The binder covered one face of the β-sheet of the small ribosomal subunit protein bS6 from the PVC group, together with the neighboring loops. This surface mixed nonpolar and aromatic side chains with several arginines and a glutamate. All structures and reported effects came from computed predictions of the interface, not from measurement.

Target sequence: MRRYEAMVIFPGEMDTEQLNAAVEAVRKEVEAAGGTVDNVTRMGKRTFARILQSPRKLAEGYYVLYELRLDPAKVDALRGRLALRDEVYRVQIVRIEEREQAAGSVRSKDEPGEAVGAEADKR

Starting binder, a 66-residue minibinder: NSEEEELDEERLLRAIMLKFRLEIMKKKGEKITRKVIRKAAKIVGIDGNEEVLQELMDEFLDEDED

Co-folded model of the target and the binder:
């Protein structure tokens, strides 16, 4: 399992009930792929009118961010399933680096590891 | 050629994801520095786009009156 951030864009003409259903449907797709959604952040309706490097305007839409854990082997399949949904305008998935955690963000040694009822001496 | 245009769009979407990440950090009260922006840009794969980086630095660095 690796951590990913997925940005999903829904059409801006959706009403609240349609948007809520679409957001939940995406969560269910992640779960169906064997993943877990840790967080959902709605960034609201956005228009990115000016991107100087691109002549293409990006459509107005509702932007939703998902933090998820998923087997890397399933990422392309998930992306494909989401992209085929009628209510999904765009999807982008990026892997989240875990370097700070691997760099030993271990706190005080009060964390006993896995010992149940851990002795104070076991660290 | 339309495939190349979709690659351009992919880079645009990654830049937007970076902008949103910085917005979330700012709402949490986290300090945003040049190093934070560069690190996040590497995560999303746009660290070579100096124009986007400069725009984000202009928007998110603490240059305002405290």
């Amino acid at each position: 399992m690796r951590r990913y951030e997925a940005m999903v864009i829904f059409p801006g003409e959706m009403d609240t009930e349609q948007l809520n259903a679409a957001v939940e449907a995406v969560r269910k797709e992640v779960e169906a792929a064997g993943g877990t959604v840790d967080n959902v952040t709605r960034m609201g309706k956005r228009t990115f009118a000016r991107i100087l490097q691109s002549p293409r305007k990006l459509a107005e839409g509702y932007y939703v961010l998902y933090e998820l854990r998923l087997d890397p082997a399933k990422v392309d399949a998930l992306r494909g399933r989401l992209a085929l949904r009628d209510e999904v305008y765009r999807v982008q998935i990026v892997r989240i680096e875990e370097r700070e955690q691997a760099a030993g963000s271990v706190r005080s040694k009060d964390e006993p590891g896995e010992a149940v009822g851990a002795e104070a001496d076991k660290r | 050629n339309s495939e190349e245009e979709e690659l351009d769009e992919e880079r645009l979407l990654r830049a937007i994801m970076l902008k949103f990440r910085l917005e979330i950090m700012k709402k949490k009260g986290e300090k945003i520095t040049r190093k934070v922006i560069r690190k996040a840009a590497k995560i999303v794969g746009i660290d070579g786009n100096e124009e986007v980086l400069q725009e984000l630095m202009d928007e998110f660095l603490d240059e305002d009156e405290d």

The binder laid its first helix across the target's strands, with L13, I16, M17 and F20 gathered around target M7. Its E9, R21 and E23 formed salt bridges with target R90, E5 and R46, respectively. Each round mutated the current lead and was compared with it. Residues below belong to the binder unless marked as the target's.

Round 1 combined I43V in helix 2 with D66Q at the C-terminus. I43 had grazed target R95 and E97, while D66 had no lasting contact. Predicted affinity rose, and both mutations were kept. V43 settled against target I96, and Q66 remained free. The new nonpolar contact may have helped, although neither mutation was tried alone.

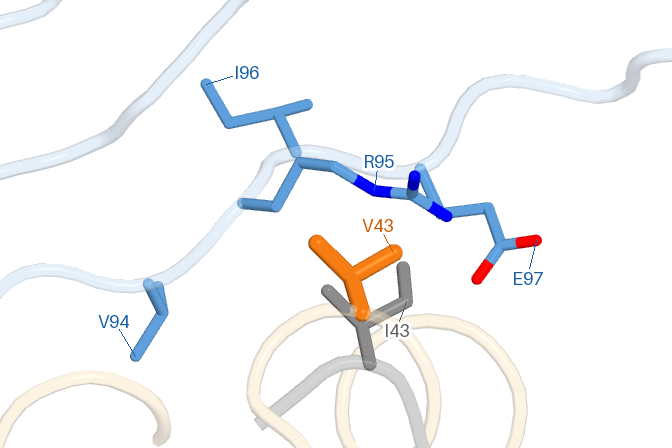
I43V near target V94, R95, I96 and E97, with the old side chain in gray, the new one in orange and target residues in blue. Throughout, dashed lines are the polar contacts of just the one model drawn; only those that persist from model to model count as bonds in the text.

Round 2 introduced E5I and R14F into helix 1, where E5 had rested on target R56 and R14 on target V94. The calculation strongly disfavored the pair, which was dropped. I5 lost the contact, while F14 lay against target Q92 and V94. Removing an acid beside an arginine, or placing greasy groups at the exposed rim, could account for the decline.

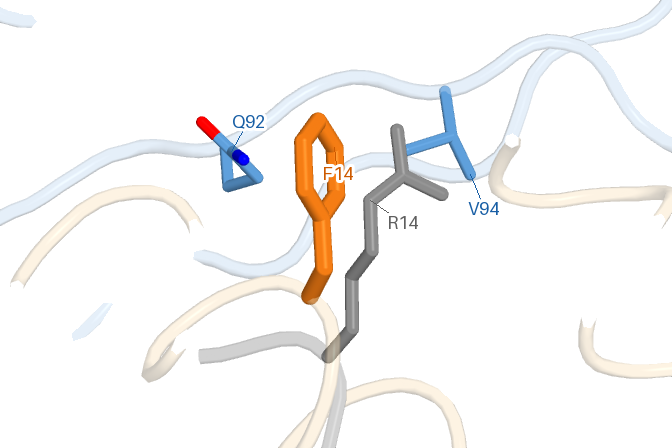
R14F beside target Q92 and V94.

In round 3, E4R changed a helix 1 residue with no regular target partner, and E23D shortened the acid paired with target R46. The variant was a poorer predicted binder and was set aside. R4 found no partner, and D23 only brushed the arginine. Aspartate, one methylene shorter than glutamate, probably could not reach far enough to hold the salt bridge.

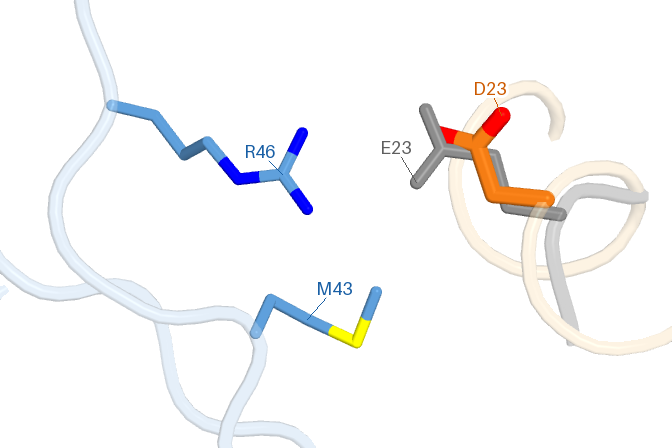
E23D with target M43 and R46.

Round 4 brought L12F, M17L, E23Q and I24D into helix 1. L12 had touched target L58, and M17 had spanned target E5, M7, Q92 and V94. E23 had bridged to target R46, and I24 had leaned on target M43. Predicted affinity fell sharply, and the set was rejected. No reliable binding arrangement emerged, so new contacts could not be read. Losing a salt bridge and putting a charge beside a methionine were both plausible costs.

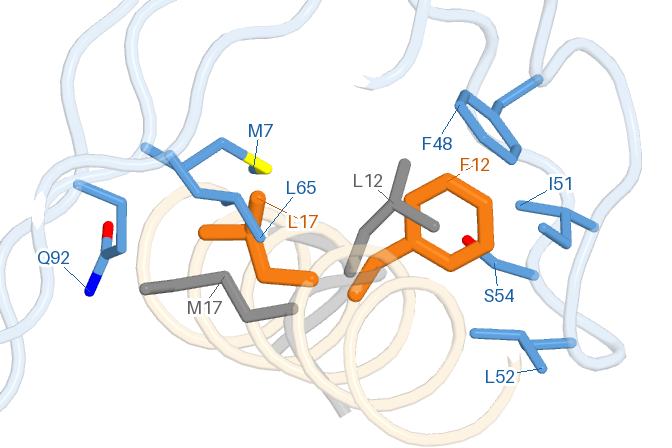
L12F and M17L, with the variant overlaid on the earlier design's pose, among target M7, F48, I51, L52, L65 and Q92.

Round 5 paired D8E in helix 1 with D58A in helix 3. D8 had lain against target R56, whereas D58 had no consistent contact. The calculation favored this variant, and it became the current lead. E8 now met target P55, and A58 stayed clear of the target. The contacts offered little explanation, but both replacements suit a helix better than aspartate and may have steadied the fold.

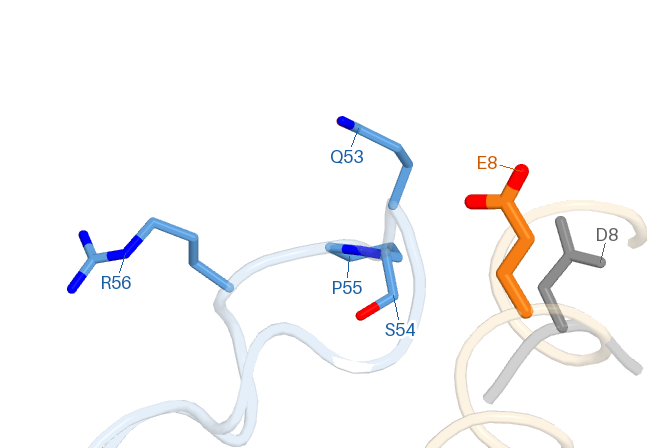
D8E along the target loop of Q53, S54, P55 and R56.

Round 6 tested K19L in helix 1 and E55K in helix 3. K19 had rested on target I51, and E55 had skimmed target R50 and I51. Predicted affinity was essentially unchanged, so the current lead stood. L19 touched target F48 and I51, and K55 lightly met target I51 and Q53. Target L52 exchanged its contact with V52 for one with L12. Leucine apparently substituted for the nonpolar stem of lysine.

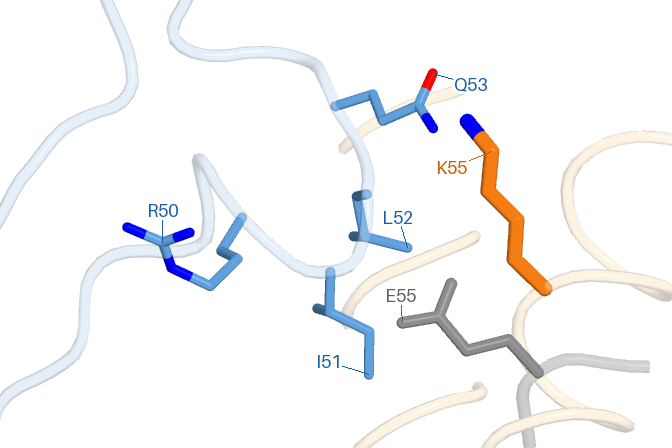
E55K near target R50, I51, L52 and Q53.

Round 7 made E3P in helix 1, A40N and K42R in helix 2, and Q54R in helix 3. None of the original residues had touched the target consistently. The result was a better predicted binder, and all four mutations were carried forward. The new side chains made no lasting contacts either, so the interface did not explain the gain.

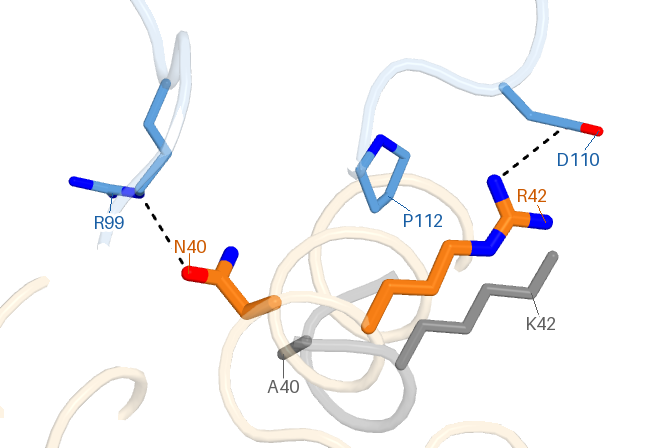
K42R and A40N, shown with target R99, D110 and P112.

Round 8 applied L7S and K19M to helix 1. L7 had no regular target contact, while K19 lay on target F48 and I51 in the current lead. A large fall in predicted affinity ruled the pair out. S7 made no contact, M19 retained only target F48, and V52 parted from target L52. Since leucine had been tolerated at position 19, loss of charge alone seemed an unlikely cause. A weaker grip on the loop, or a helix destabilized by serine, fitted better.

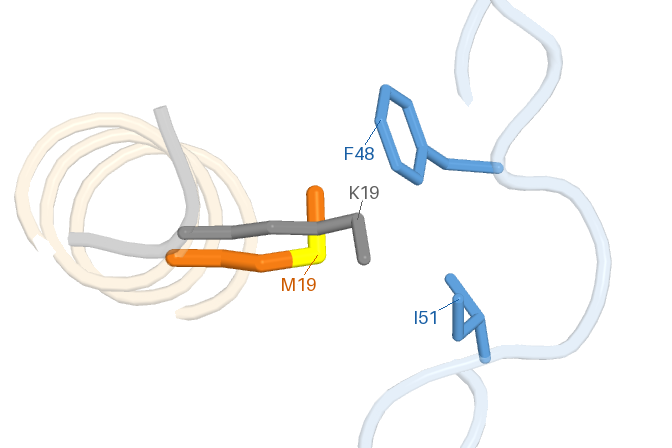
K19M beside target F48 and I51.

In round 9, E6Y and K26R replaced two helix 1 residues that lacked stable target contacts. The calculation was indifferent to the pair, and neither was adopted. Both new side chains also stayed off the target, consistent with positions outside the interface.

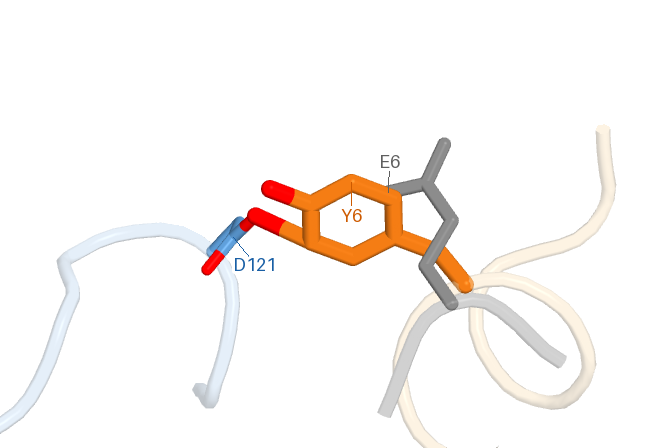
E6Y, shown with target D121.

Round 10 introduced F20E and R21I. From helix 1, F20 had nestled among target M7, M43, R46, F48, Y63 and L65, while R21 had paired with target E5. This was a far poorer predicted binder and was discarded. The complex could no longer be modelled with confidence. A carboxylate would be costly to bury in that largely nonpolar pocket, and isoleucine could not form the salt bridge, but the two effects were not separated.

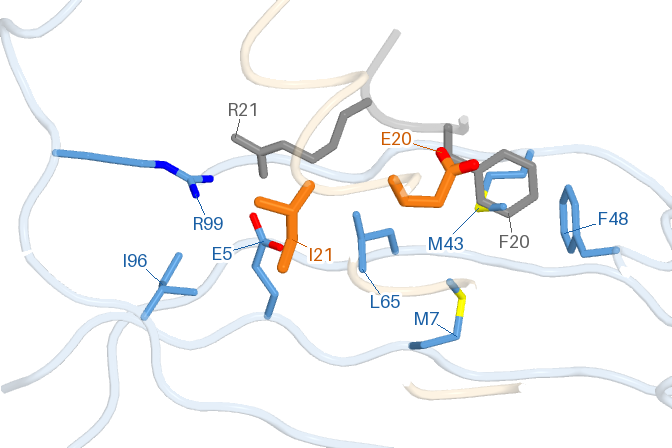
F20E and R21I, shown with target E5, M7, M43, F48 and L65.

Round 11 combined L13I and K19R in helix 1. L13 had contacted target M7, L58 and Q92, and K19 had contacted target F48 and I51. Predicted affinity fell, leaving the current lead in place. I13 kept target M7 and Q92 but lost L58, and R19 came close to target R46. Both the altered branching and repulsion between the arginines may have contributed.

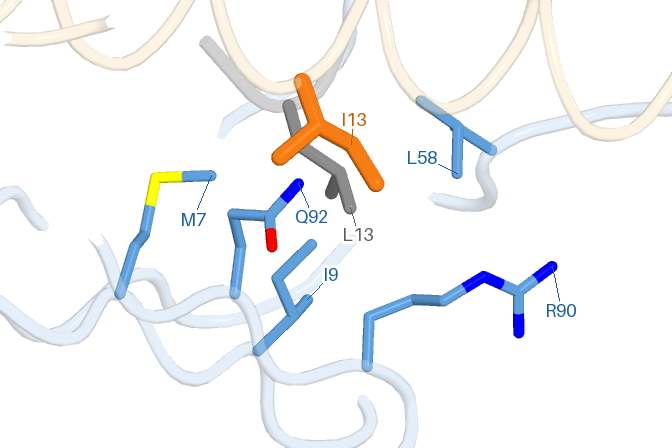
L13I among target M7, I9, L58, R90 and Q92.

Round 12 tried E5Q and M17F in helix 1. E5 had been in marginal contact with target R56, and M17 had covered target E5, M7, Q92 and V94. The calculation disfavored the variant, and it was not retained. Q5 had no partner. F17 added target A6 and L65 to the methionine's contacts, but L13 lost target Q92 and V52 lost target L52. The rigid ring may have displaced its neighbors, although removal of the acid at position 5 could also have mattered.

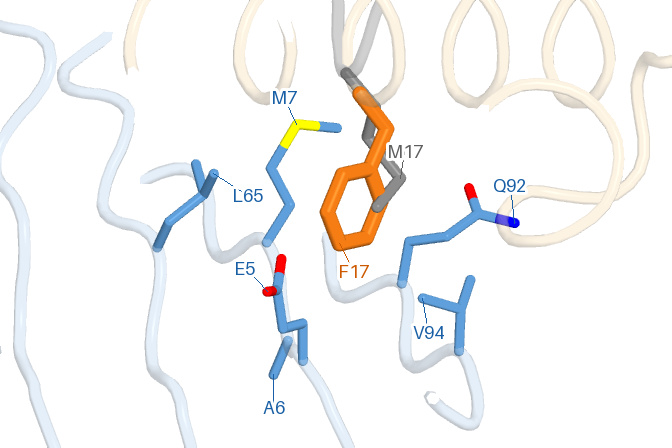
M17F against target E5, A6, M7, L65, Q92 and V94.

Round 13 comprised F20L and M25F in helix 1, N40P in helix 2 and E55T in helix 3. F20 had filled the pocket around target F48 and Y63, E55 had grazed target R50 and I51, and the other two had no steady partners. Predicted affinity dropped steeply, and the set was abandoned. The binder's placement became uncertain. Leucine may have underfilled the pocket, or proline may have disrupted helix 2.

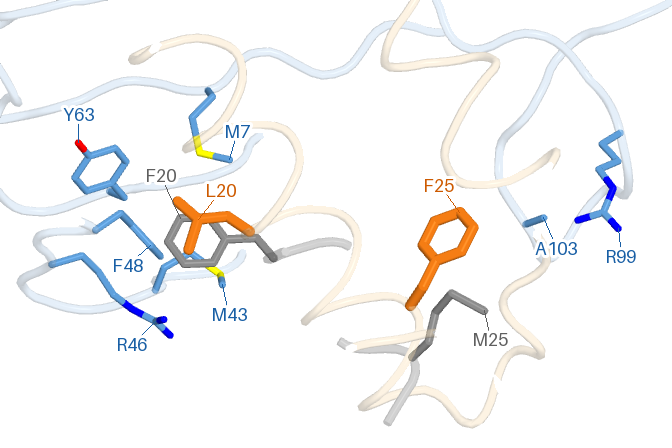
F20L and M25F, shown with target M7, M43, R46, F48 and Y63.

Round 14 enlarged two helix 1 residues through L12F and I24W. L12 had rested on target L58, and I24 on target M43. The pair was heavily disfavored by the calculation and was not kept. The binder shifted, with F12 on target F48 and I51 and W24 only skimming target N39, T41 and E67. V52 also left target L52. The rings were probably too bulky for the original fit.

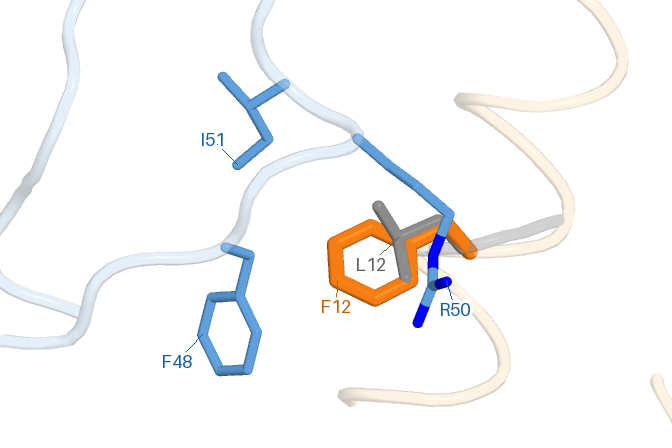
L12F near target F48, R50 and I51, with the old binder overlaid on the new pose.

Round 15 placed E10P and L13F in helix 1. E10 had brushed target Q92, and L13 had sat against target M7, L58 and Q92. The outcome was a much poorer predicted binder, which was rejected. P10 made no contact, F13 lay on target M7, I9 and R90, and E9 no longer packed against target R90. The ring may have crowded out E9, while proline could have distorted the helix.

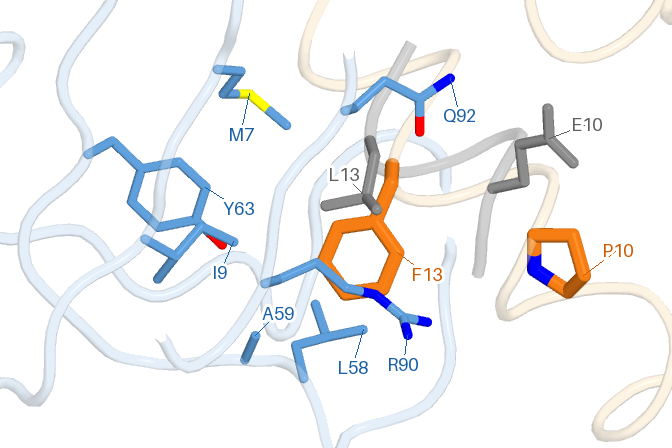
L13F and E10P near target M7, I9, L58, Y63, R90 and Q92.

Round 16 altered helix 1 with L12F, L13I, R14L and I16V. L12 had touched target L58, L13 target M7, L58 and Q92, and I16 target M7, F48 and Y63. R14 had grazed target Q92 and V94. Predicted affinity declined, and none of the four was adopted. F12 spread over target F48, L52, S54 and L58, while I13 again lost target L58 and gained target R90. L14 met target Q92, V16 kept the isoleucine's partners, and R21 packed against target E5. However, E9 lost its packing on target R90 and V52 left target L52, suggesting that the new contacts came at the expense of existing ones.

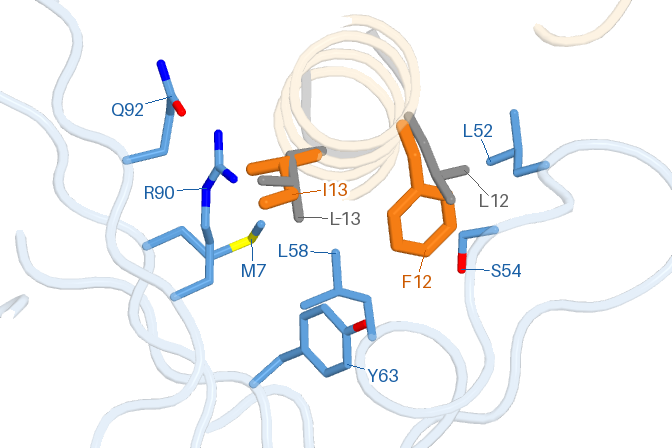
L12F and L13I among target M7, L52, S54, L58, Y63, R90 and Q92.

Round 17 joined L12V in helix 1 with E55K in helix 3. L12 had lain on target L58, and E55 had lightly touched target R50 and I51. Predicted affinity held about level, and the current lead was retained. The binder moved so that V12 met target I51 and L52, with E9 and L13 also reaching target L52. K55 had no partner, and I16, K19 and F20 all lost target F48. The gains and losses appeared to cancel.

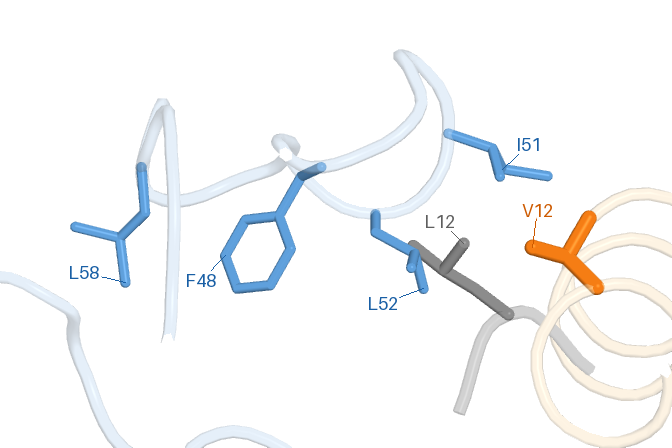
L12V with target F48, I51, L52 and L58.

The best design overall came from round 7 and carried E3P, D8E, A40N, K42R, I43V, Q54R, D58A and D66Q. It was a far better predicted binder than the starting design, and its interface was modelled with confidence.

Final sequence: NSPEEELEEERLLRAIMLKFRLEIMKKKGEKITRKVIRKNARVVGIDGNEEVLRELMAEFLDEDEQ

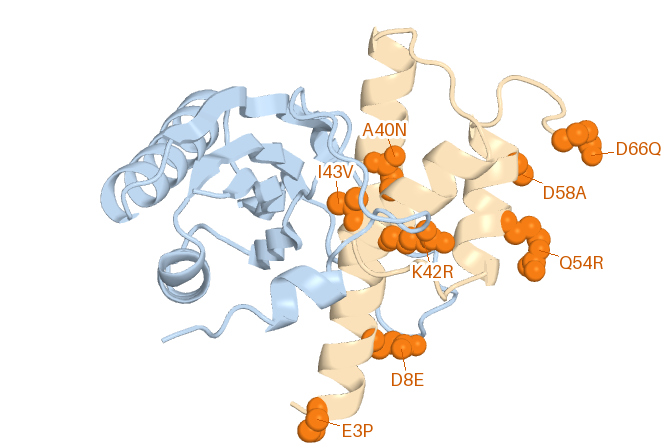
The final complex, with the target in pale blue, the binder in pale orange and side chains that differ from the start as orange spheres.

For this target, the predictions favored preserving the nonpolar face of helix 1. F20 supplied an aromatic ring for the pocket formed by target M7, M43, R46, F48, Y63 and L65. L13, I16 and flexible M17 enclosed target M7, while medium-sized aliphatic residues at 12 and 24 covered target L58 and M43. A15, the stem of K19 and V52 met the target loop bearing F48, I51 and L52. Around this core, the favored designs kept glutamates at 9 and 23 for target R90 and R46, and arginine at 21 for target E5.

The calculation disfavored variants with aromatic residues at 12, 13, 14, 17 or 24, acids at 20 or 24, or leucine at 20. The same held for isoleucine at 13, a shorter or neutral residue at 23, arginine at 19, loss of the acid at 5 and proline in the middle of helix 1. Because mutations always came in groups, these assignments remained inferences. All predicted gains came from changes at the rim or away from the target, with the core left intact.